Target, a DUF2190 family protein from Pseudomonadaceae (the chain may be one domain of it): MSAQASKTREGEVLPIVSPGASRGKSALIQGTAFTSDVIQGEALYIFCQSLIHLAEGNTVSDTDAPIDARGGCYLNANRGRQVSVKLLAGEEPATVWIHEVR
Starting binder, a 75-residue minibinder: SSNEELIREMKVAIKKLKENGKDNLASAVQQILDALEAGETGDVIVKYKVGSLDVTEILKPKNRRSYVNAIESLV

Structure prediction before any mutation:
């Protein structure tokens, strides 16, 4: 599934709104991690305008896999668990959105 | 044509990733390489595992090089 957000102020592209419940939104800055709310469903959608590291659980490090969610990213979800994200080194601050997929 | 240098870089990255035991990440780069060699000019769907998670990324054309560079930087 691929889609483009509507044009925004100053020409920036906003993320496509996920159809499912939000499990987190955070303005990421270098060096900080964000952990989602507890997952209730079977799949997540993640969007972020910068590259991020992703891990399951409540910790994430610079050795975890880099994820390109700048076009959106889907992943299966483990109910009752969480995912954590942080910016890759050198990436600009950006907001991450984490939503369930219905 | 305009992708020829990126394709060369991806082949090097895949070899390096495999040599460093990063087979899942090498698979991600291989999927991009295969799509470009097949003539894809738009989004590339990349699927791979992060731990127990099955991840599906929608890779925009403008993001190909920076994504490959990010993966390669892990080794």
């Amino acid at each position: 599934m691929s889609a483009q957000a509507s044009k925004t102020r100053e020409g920036e592209v906003l993320p496509i709104v996920s159809p499912g419940a939000s499990r987190g939104k955070s303005a990421l800055i270098q060096g900080t991690a964000f952990t989602s709310d507890v997952i209730q469903g079977e799949a997540l959608y993640i969007f972020c305008q910068s590259l991020i590291h992703l891990a399951e659980g409540n910790t994430v490090s610079d050795t975890d896999a880099p994820i390109d969610a700048r076009g959106g990213c889907y992943l299966n979800a483990n109910r009752g668990r969480q995912v954590s994200v942080k910016l890759l080194a050198g990436e600009e601050p950006a907001t991450v959105w984490i939503h369930e997929v219905r | 044509s305009s992708n020829e240098e990126l394709i060369r870089e991806m082949k090097v990255a895949i070899k390096k990733l495999k040599e460093n035991g990063k087979d899942n990440l090498a698979s991600a780069v291989q999927q991009i390489l295969d799509a470009l060699e097949a003539g894809e000019t738009g989004d590339v769907i990349v699927k791979y595992k992060v731990g127990s998670l099955d991840v599906t990324e929608i890779l925009k054309p403008k993001n190909r090089r920076s994504y490959v560079n990010a993966i390669e930087s892990l080794v």

Every structure and every effect on binding described here was computed, and none was measured in a laboratory.

The target site combined a greasy strand surface, including L51, L54 and L75, with loops that were partly charged: D62, D64 and D68 were acidic and R70 was basic. In the starting model, the binder's second strand ran beside a target strand, with backbone-to-backbone hydrogen bonds from D54 to target N76, T56 to Y74 and I58 to G72. Between them, L53 covered target L54, E56 and L75, while the side chain of E57 hydrogen-bonded to the backbone of D68. On the binder's first strand, V50 sat against target A65 and the Y48 side chain bonded to the backbone of P66. S52, in the loop between the strands, reached target E56 and N78. The third helix added N63 and S66 at target R70, Y67 at D68 and L74 at P66.

The first round combined K60T, in the loop after the second strand, with N63Y, at the start of the third helix. The pair was predicted to weaken binding severely, so the parent sequence stayed as it was. K60 had rested on target G71, and T60 made no lasting contact. Y63 kept both the backbone hydrogen bond to R70 and the packing against it. The shorter threonine may have cost something, but the pair cannot be separated here.

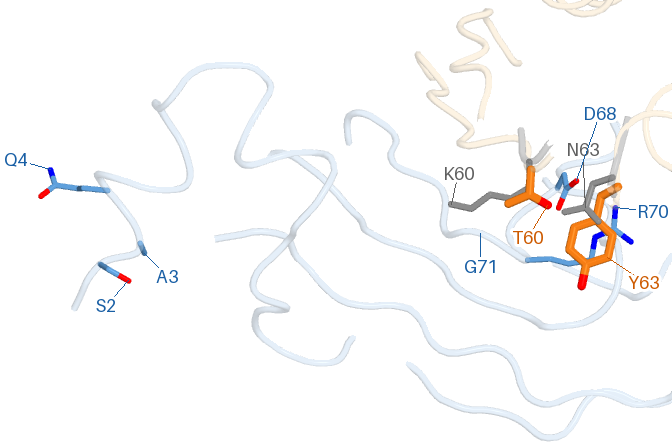
K60T and N63Y near target D68, R70 and G71, with the old side chains in gray, the new ones in orange and the target's residues in blue. Throughout, dashed lines are the polar contacts of just the one model drawn; the text follows the consensus of the predictions, so the two can differ.

Round two made one substitution in the second strand, L53K. The modelled interface deteriorated drastically, and the parent sequence was kept. L53 had covered target L54, E56 and L75; for K53 the model settled on no reliable placement, so its new contacts cannot be described. A likely reason is that a charged side chain is poorly suited to a greasy patch.

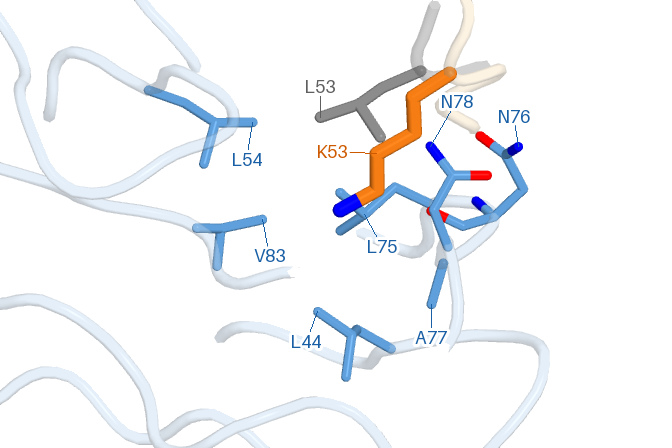
L53K laid onto the earlier design's pose, near target L54, L75 and N76.

In round three, L53N was joined by T56I, two positions along the same strand. This variant was far less likely to bind, by the model, and was not carried forward. N53 still touched target L75 and its side chain bonded to the backbone of N76, but contact with L54 and E56 was gone. I56 kept the backbone pairing with Y74. Lost greasy cover at position 53 may have contributed, though T56I could also have mattered.

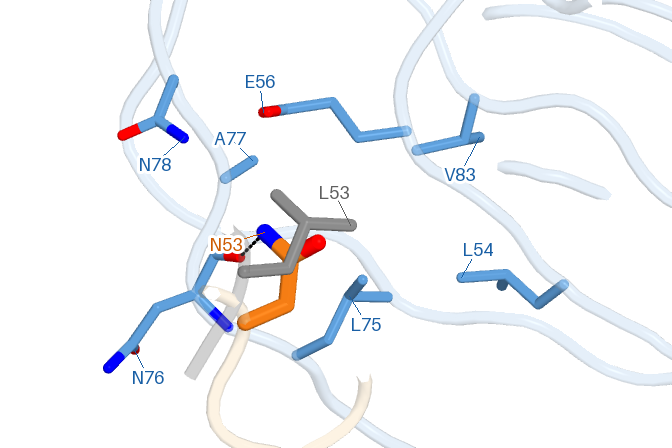
L53N near target L54, E56, L75 and N76.

Round four brought together D54N, in the second strand, and L74Q, near the end of the third helix. The double variant ranked better and became the new parent sequence. Its listed contacts did not explain why: N54 kept both of D54's backbone hydrogen bonds with target N76, and Q74 still lay against P66. One substitution removed a negative charge and the other exchanged a greasy side chain for a polar one, but the gain cannot be assigned to either.

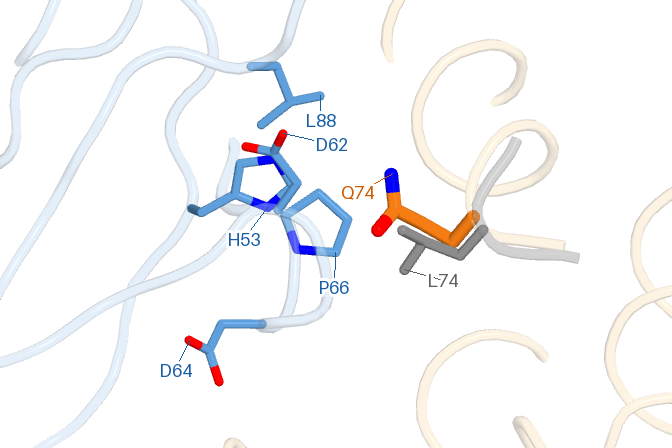
L74Q near target H53, D62, D64, P66 and L88.

Round five turned to the second helix with I32V. It was predicted to strengthen binding, and V32 joined the parent sequence. Neither the isoleucine nor the valine had a steady contact with the target, so the interface offers no explanation. An effect within the binder itself is possible, but the model's contacts do not show one.

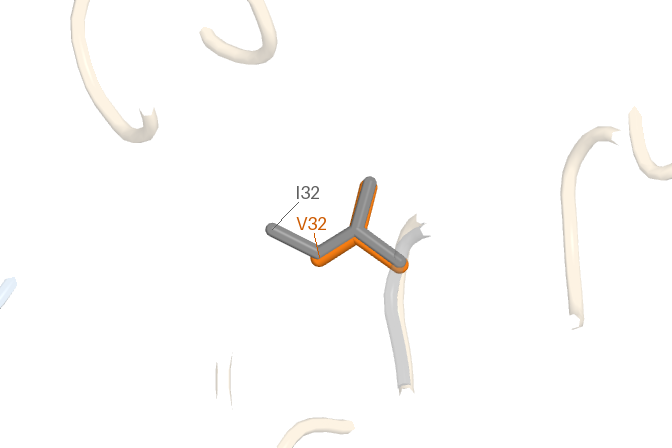
I32V in the binder's second helix, with no target residue close enough to be drawn.

The substitution in round six was A70S, on the third helix. Predicted binding was essentially unchanged, and the parent sequence stayed. A70 had only grazed target L51 and L88; S70 grazed the same two and P66 as well. Elsewhere, L53 gained contact with L54 while V55 lost contact with I67. The two side chains are similar in size, which may be why the swap was tolerated.

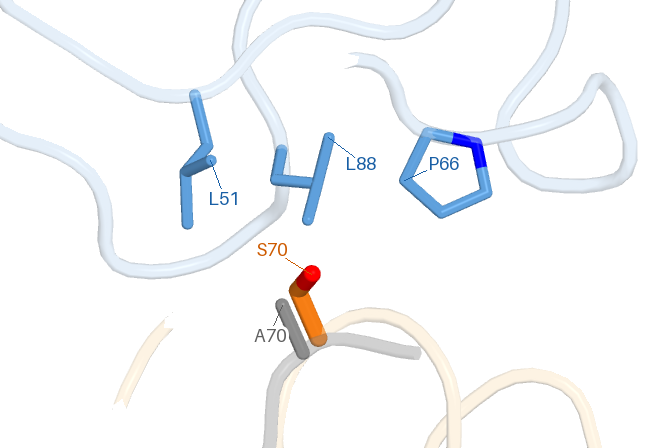
A70S near target L51, P66 and L88.

Round seven paired L25A, on the second helix, with N63F, on the third. Together they were predicted to destabilize the complex badly, and neither was kept. A25 still touched target P66 and F63 still lay on R70, but the backbone hydrogen bond from position 63 to R70 disappeared. The whole pose also shifted: K22 and N24 formed new bonds to the target, while V50 lost A65 and I58 lost its backbone pairing with G72. The smaller alanine may have left the helix less well anchored, but N63F shares the uncertainty.

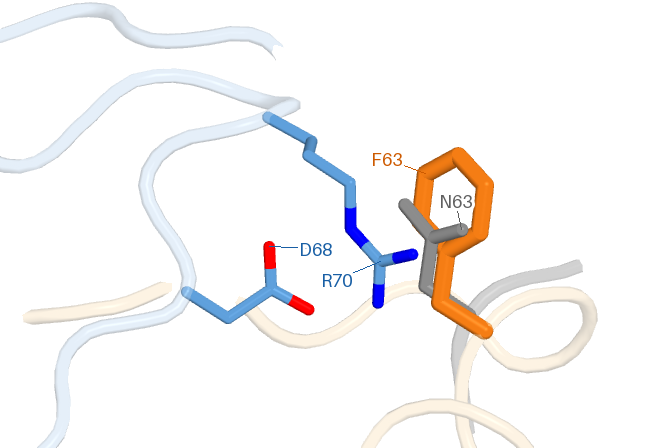
N63F near target D68 and R70.

Position 25 changed again in round eight, this time as L25F together with A70V. The pair ranked level with the parent sequence, which was retained. F25 gave up its contact with target P66 for a light touch on A65, whereas V70 made firmer contact with P66 and L88. L53 no longer touched E56, and N63 lost its backbone bond to R70. The larger greasy surface at position 70 may have offset losses elsewhere.

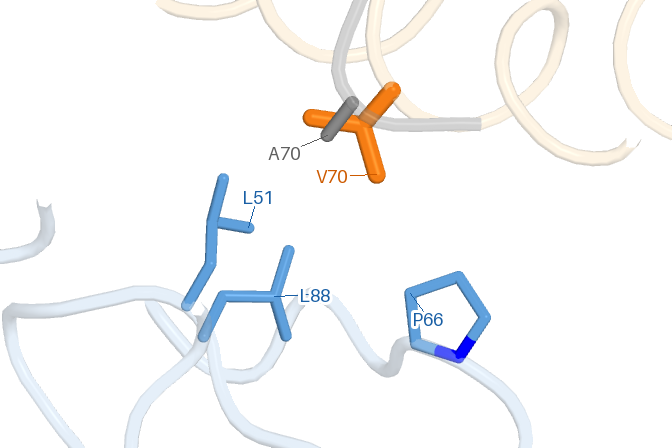
A70V near target L51, P66 and L88.

Round nine placed a longer side chain on the third helix through S66Q. The modelled interface deteriorated sharply, leaving the parent sequence in place. Q66 kept the hydrogen bond to target R70 and added contacts with L51 and E91, yet K60 lost G71 and N63 lost its backbone bond to R70. The bulkier glutamine probably disturbed its neighbours, so its extra contacts did not pay.

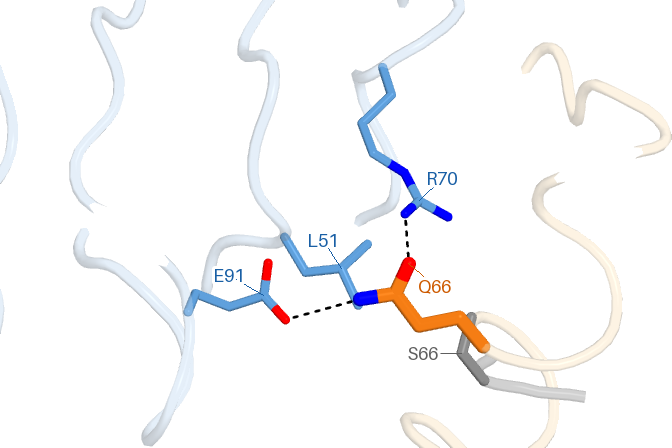
S66Q near target L51, R70 and E91.

In round ten the substitution was Y48Q, on the first strand. This variant was more likely to bind, by the model, and became the parent sequence. The side chain of Q48 kept the hydrogen bond to the backbone of target P66 that Y48 had made. V55 gained contact with C73, while E57 moved its packing from D68 to I67. Glutamine is smaller than tyrosine and still polar, which may suit this spot.

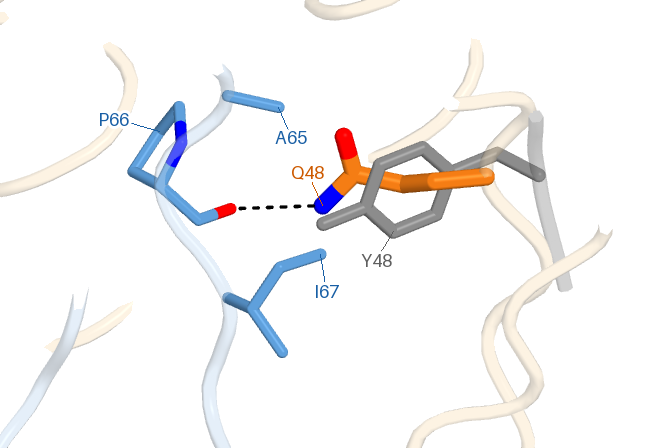
Y48Q near target A65, P66 and I67.

Round eleven introduced V55M in the second strand. It was predicted to weaken binding severely and was dropped. M55 kept V55's contacts with target I67 and C73 and added L75, but I58 lost both its backbone pairing with G72 and its packing on Y74, and K60 lost G71. The longer methionine may have pushed the neighbouring strand residues out of place.

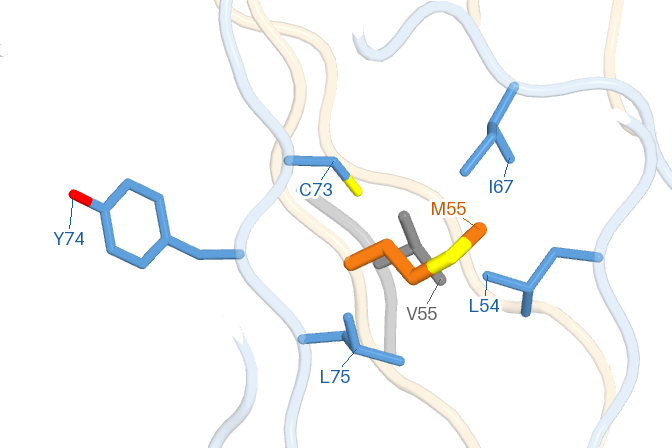
V55M near target L54, I67, C73, Y74 and L75.

N63Y returned in round twelve, now on its own. It made no real difference to predicted binding, and the parent sequence kept N63. Y63 stayed against target R70 but lost the backbone hydrogen bond. Aromatic packing on the arginine may have compensated. The poor result of the first round therefore points towards K60T or the combination, although the parent sequence had changed in between.

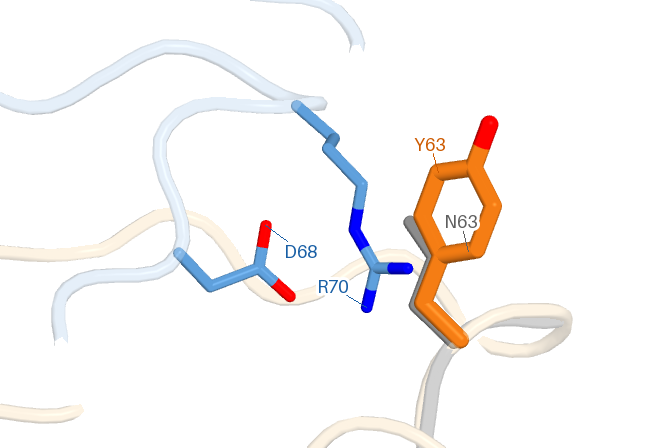
N63Y near target D68 and R70.

Round thirteen tested V50Q on the first strand. The complex was predicted to be strongly destabilized, and V50 was retained. V50 had rested against target A65; Q50 lost that contact, only brushed E56 and R81, and the pose shifted. Polar glutamine appears to be a poor replacement for a compact greasy residue here.

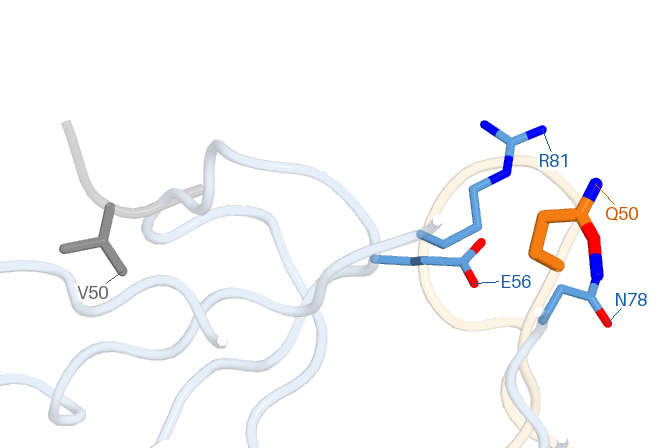
V50Q, with the old binder laid onto the new pose, near target E56, N78 and R81.

Round fourteen joined I58H, in the second strand, with Y67L, in the third helix. The double variant ranked worse and was not adopted. H58 kept the backbone pairing with target G72 and the contact with Y74, and L67 still touched D68; the recorded loss was V50's contact with A65. Histidine is more polar than isoleucine, a possible cause, but the contacts do not settle which substitution did the harm.

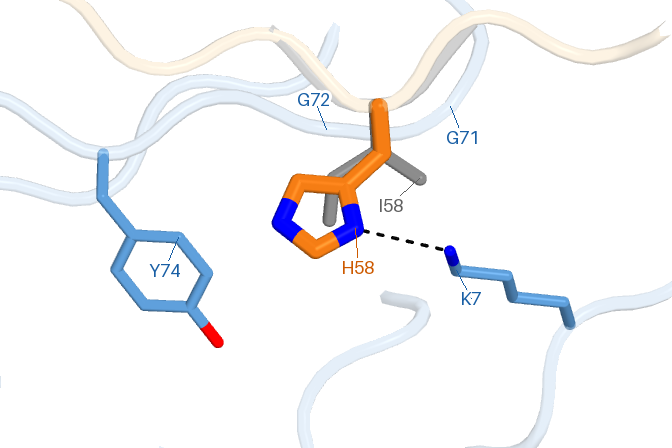
I58H near target K7, G71, G72 and Y74.

In round fifteen, T56M altered the middle of the second strand. The modelled interface deteriorated, and T56 stayed. M56 kept the backbone pairing with target Y74 and also packed against it. However, Q48 lost its bond to P66, and I58 lost both G72 and Y74. The bigger side chain may have upset the surrounding fit.

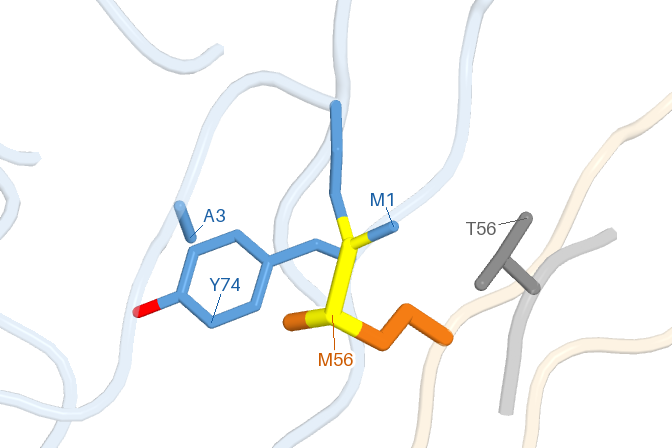
T56M near target M1, A3 and Y74.

Round sixteen coupled V50L with E57R, one on each strand. The pair was far less likely to bind, by the model, so the parent sequence stood. L50 kept target A65 and added I67. R57 touched D68 and C73 but lost the side-chain hydrogen bond to the backbone of D68. Q48 also lost its bond to P66. Losing the glutamate's bond is a plausible cause, though V50L cannot be cleared.

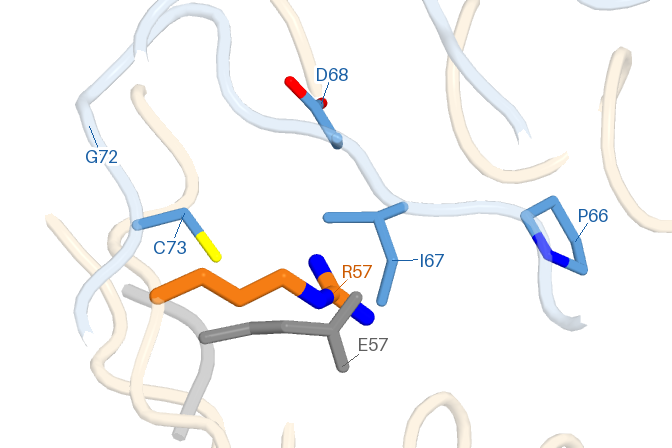
E57R near target P66, I67, D68, G72 and C73.

Round seventeen exchanged one greasy residue for another of the same size, L59I, at the end of the second strand. Predicted binding held steady, and L59 was kept. L59 had made only light contact with target D68, and I59 made a firmer one. The close similarity of the side chains probably explains the small effect.

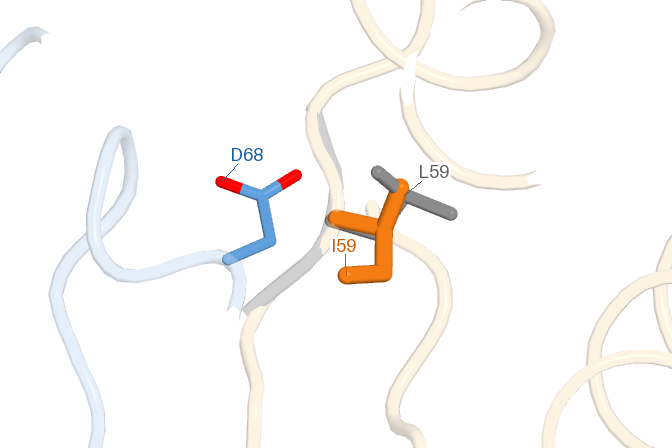
L59I near target D68.

The substitution in round eighteen was I58V. It ranked about equal to the parent sequence, which did not change. V58 held the backbone pairing with target G72 but no longer reached Y74, while E57 gained contact with D68. Valine is smaller but still greasy, which may be why it was tolerated.

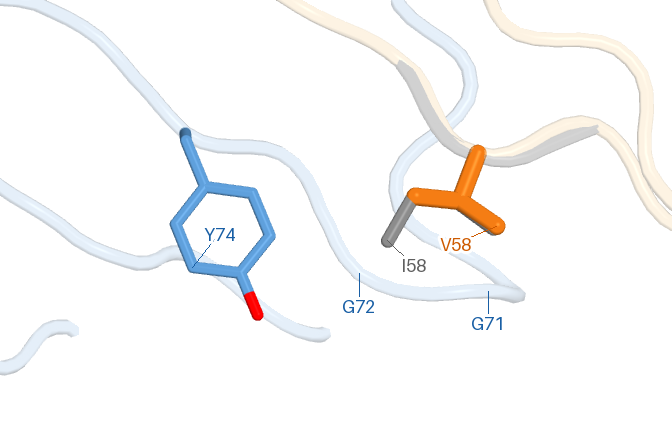
I58V near target G71, G72 and Y74.

Round nineteen replaced the loop serine through S52A. The model predicted no meaningful change, and S52 remained. S52 had hydrogen-bonded to target E56 and N78; A52 only skimmed E56 and N76. Those polar bonds apparently contributed little to the prediction.

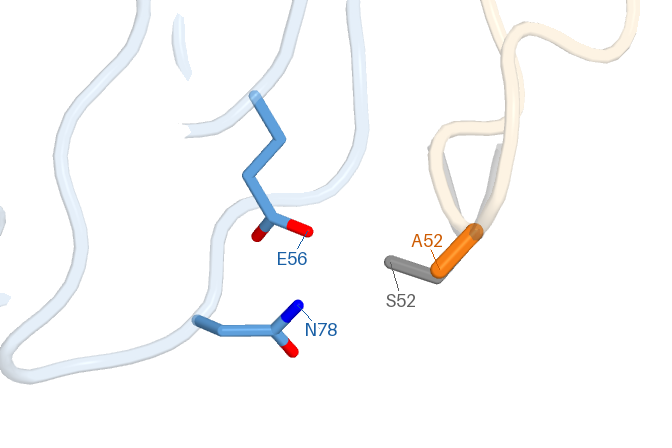
S52A near target E56 and N78.

The best design overall carried D54N, L74Q, I32V and Y48Q, and was predicted to bind far better than the starting binder: SSNEELIREMKVAIKKLKENGKDNLASAVQQVLDALEAGETGDVIVKQKVGSLNVTEILKPKNRRSYVNAIESQV

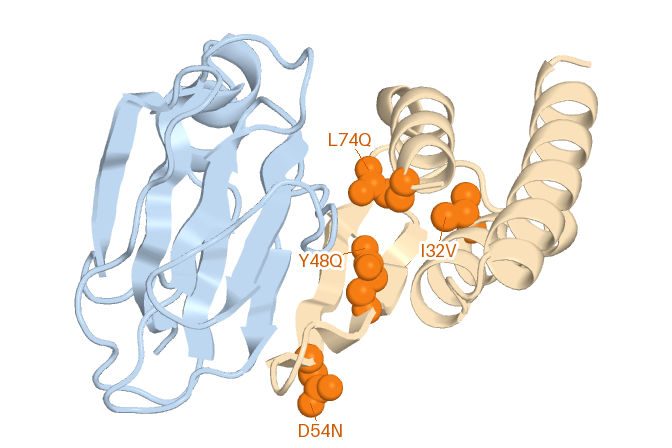
The whole complex, with the target in pale blue, the binder in pale orange and the side chains that differ from the start as orange spheres.

For this target, the predictions favored a second binder strand that paired with target residues 72 to 76 and carried well-sized side chains. Position 53 favored a greasy leucine over target L54, E56 and L75: lysine failed alone, and asparagine failed alongside T56I. Valine was favored over the longer methionine at position 55, as was threonine at position 56. Position 58 accepted valine as well as isoleucine; histidine did poorly, but only together with Y67L. On the first strand, position 50 favored valine over polar glutamine, while leucine was seen only with E57R and remains unresolved. Glutamine at position 48 suited the backbone of P66.

On the third helix, a small serine at position 66 was favored beside R70, and a longer side chain there was best avoided. Positions 52, 59 and 63 tolerated the single changes tried, as did position 70 with serine. Glutamine at 74 and asparagine at 54 were favored only as a pair, and the benefit of valine at 32 had no visible cause at the interface. K60 on G71, E57 on D68 and L25 on P66 looked worth keeping, but each was changed only in company, so that advice is tentative. Across the rounds, added contacts did not guarantee better predicted binding, particularly when neighbouring ones were lost.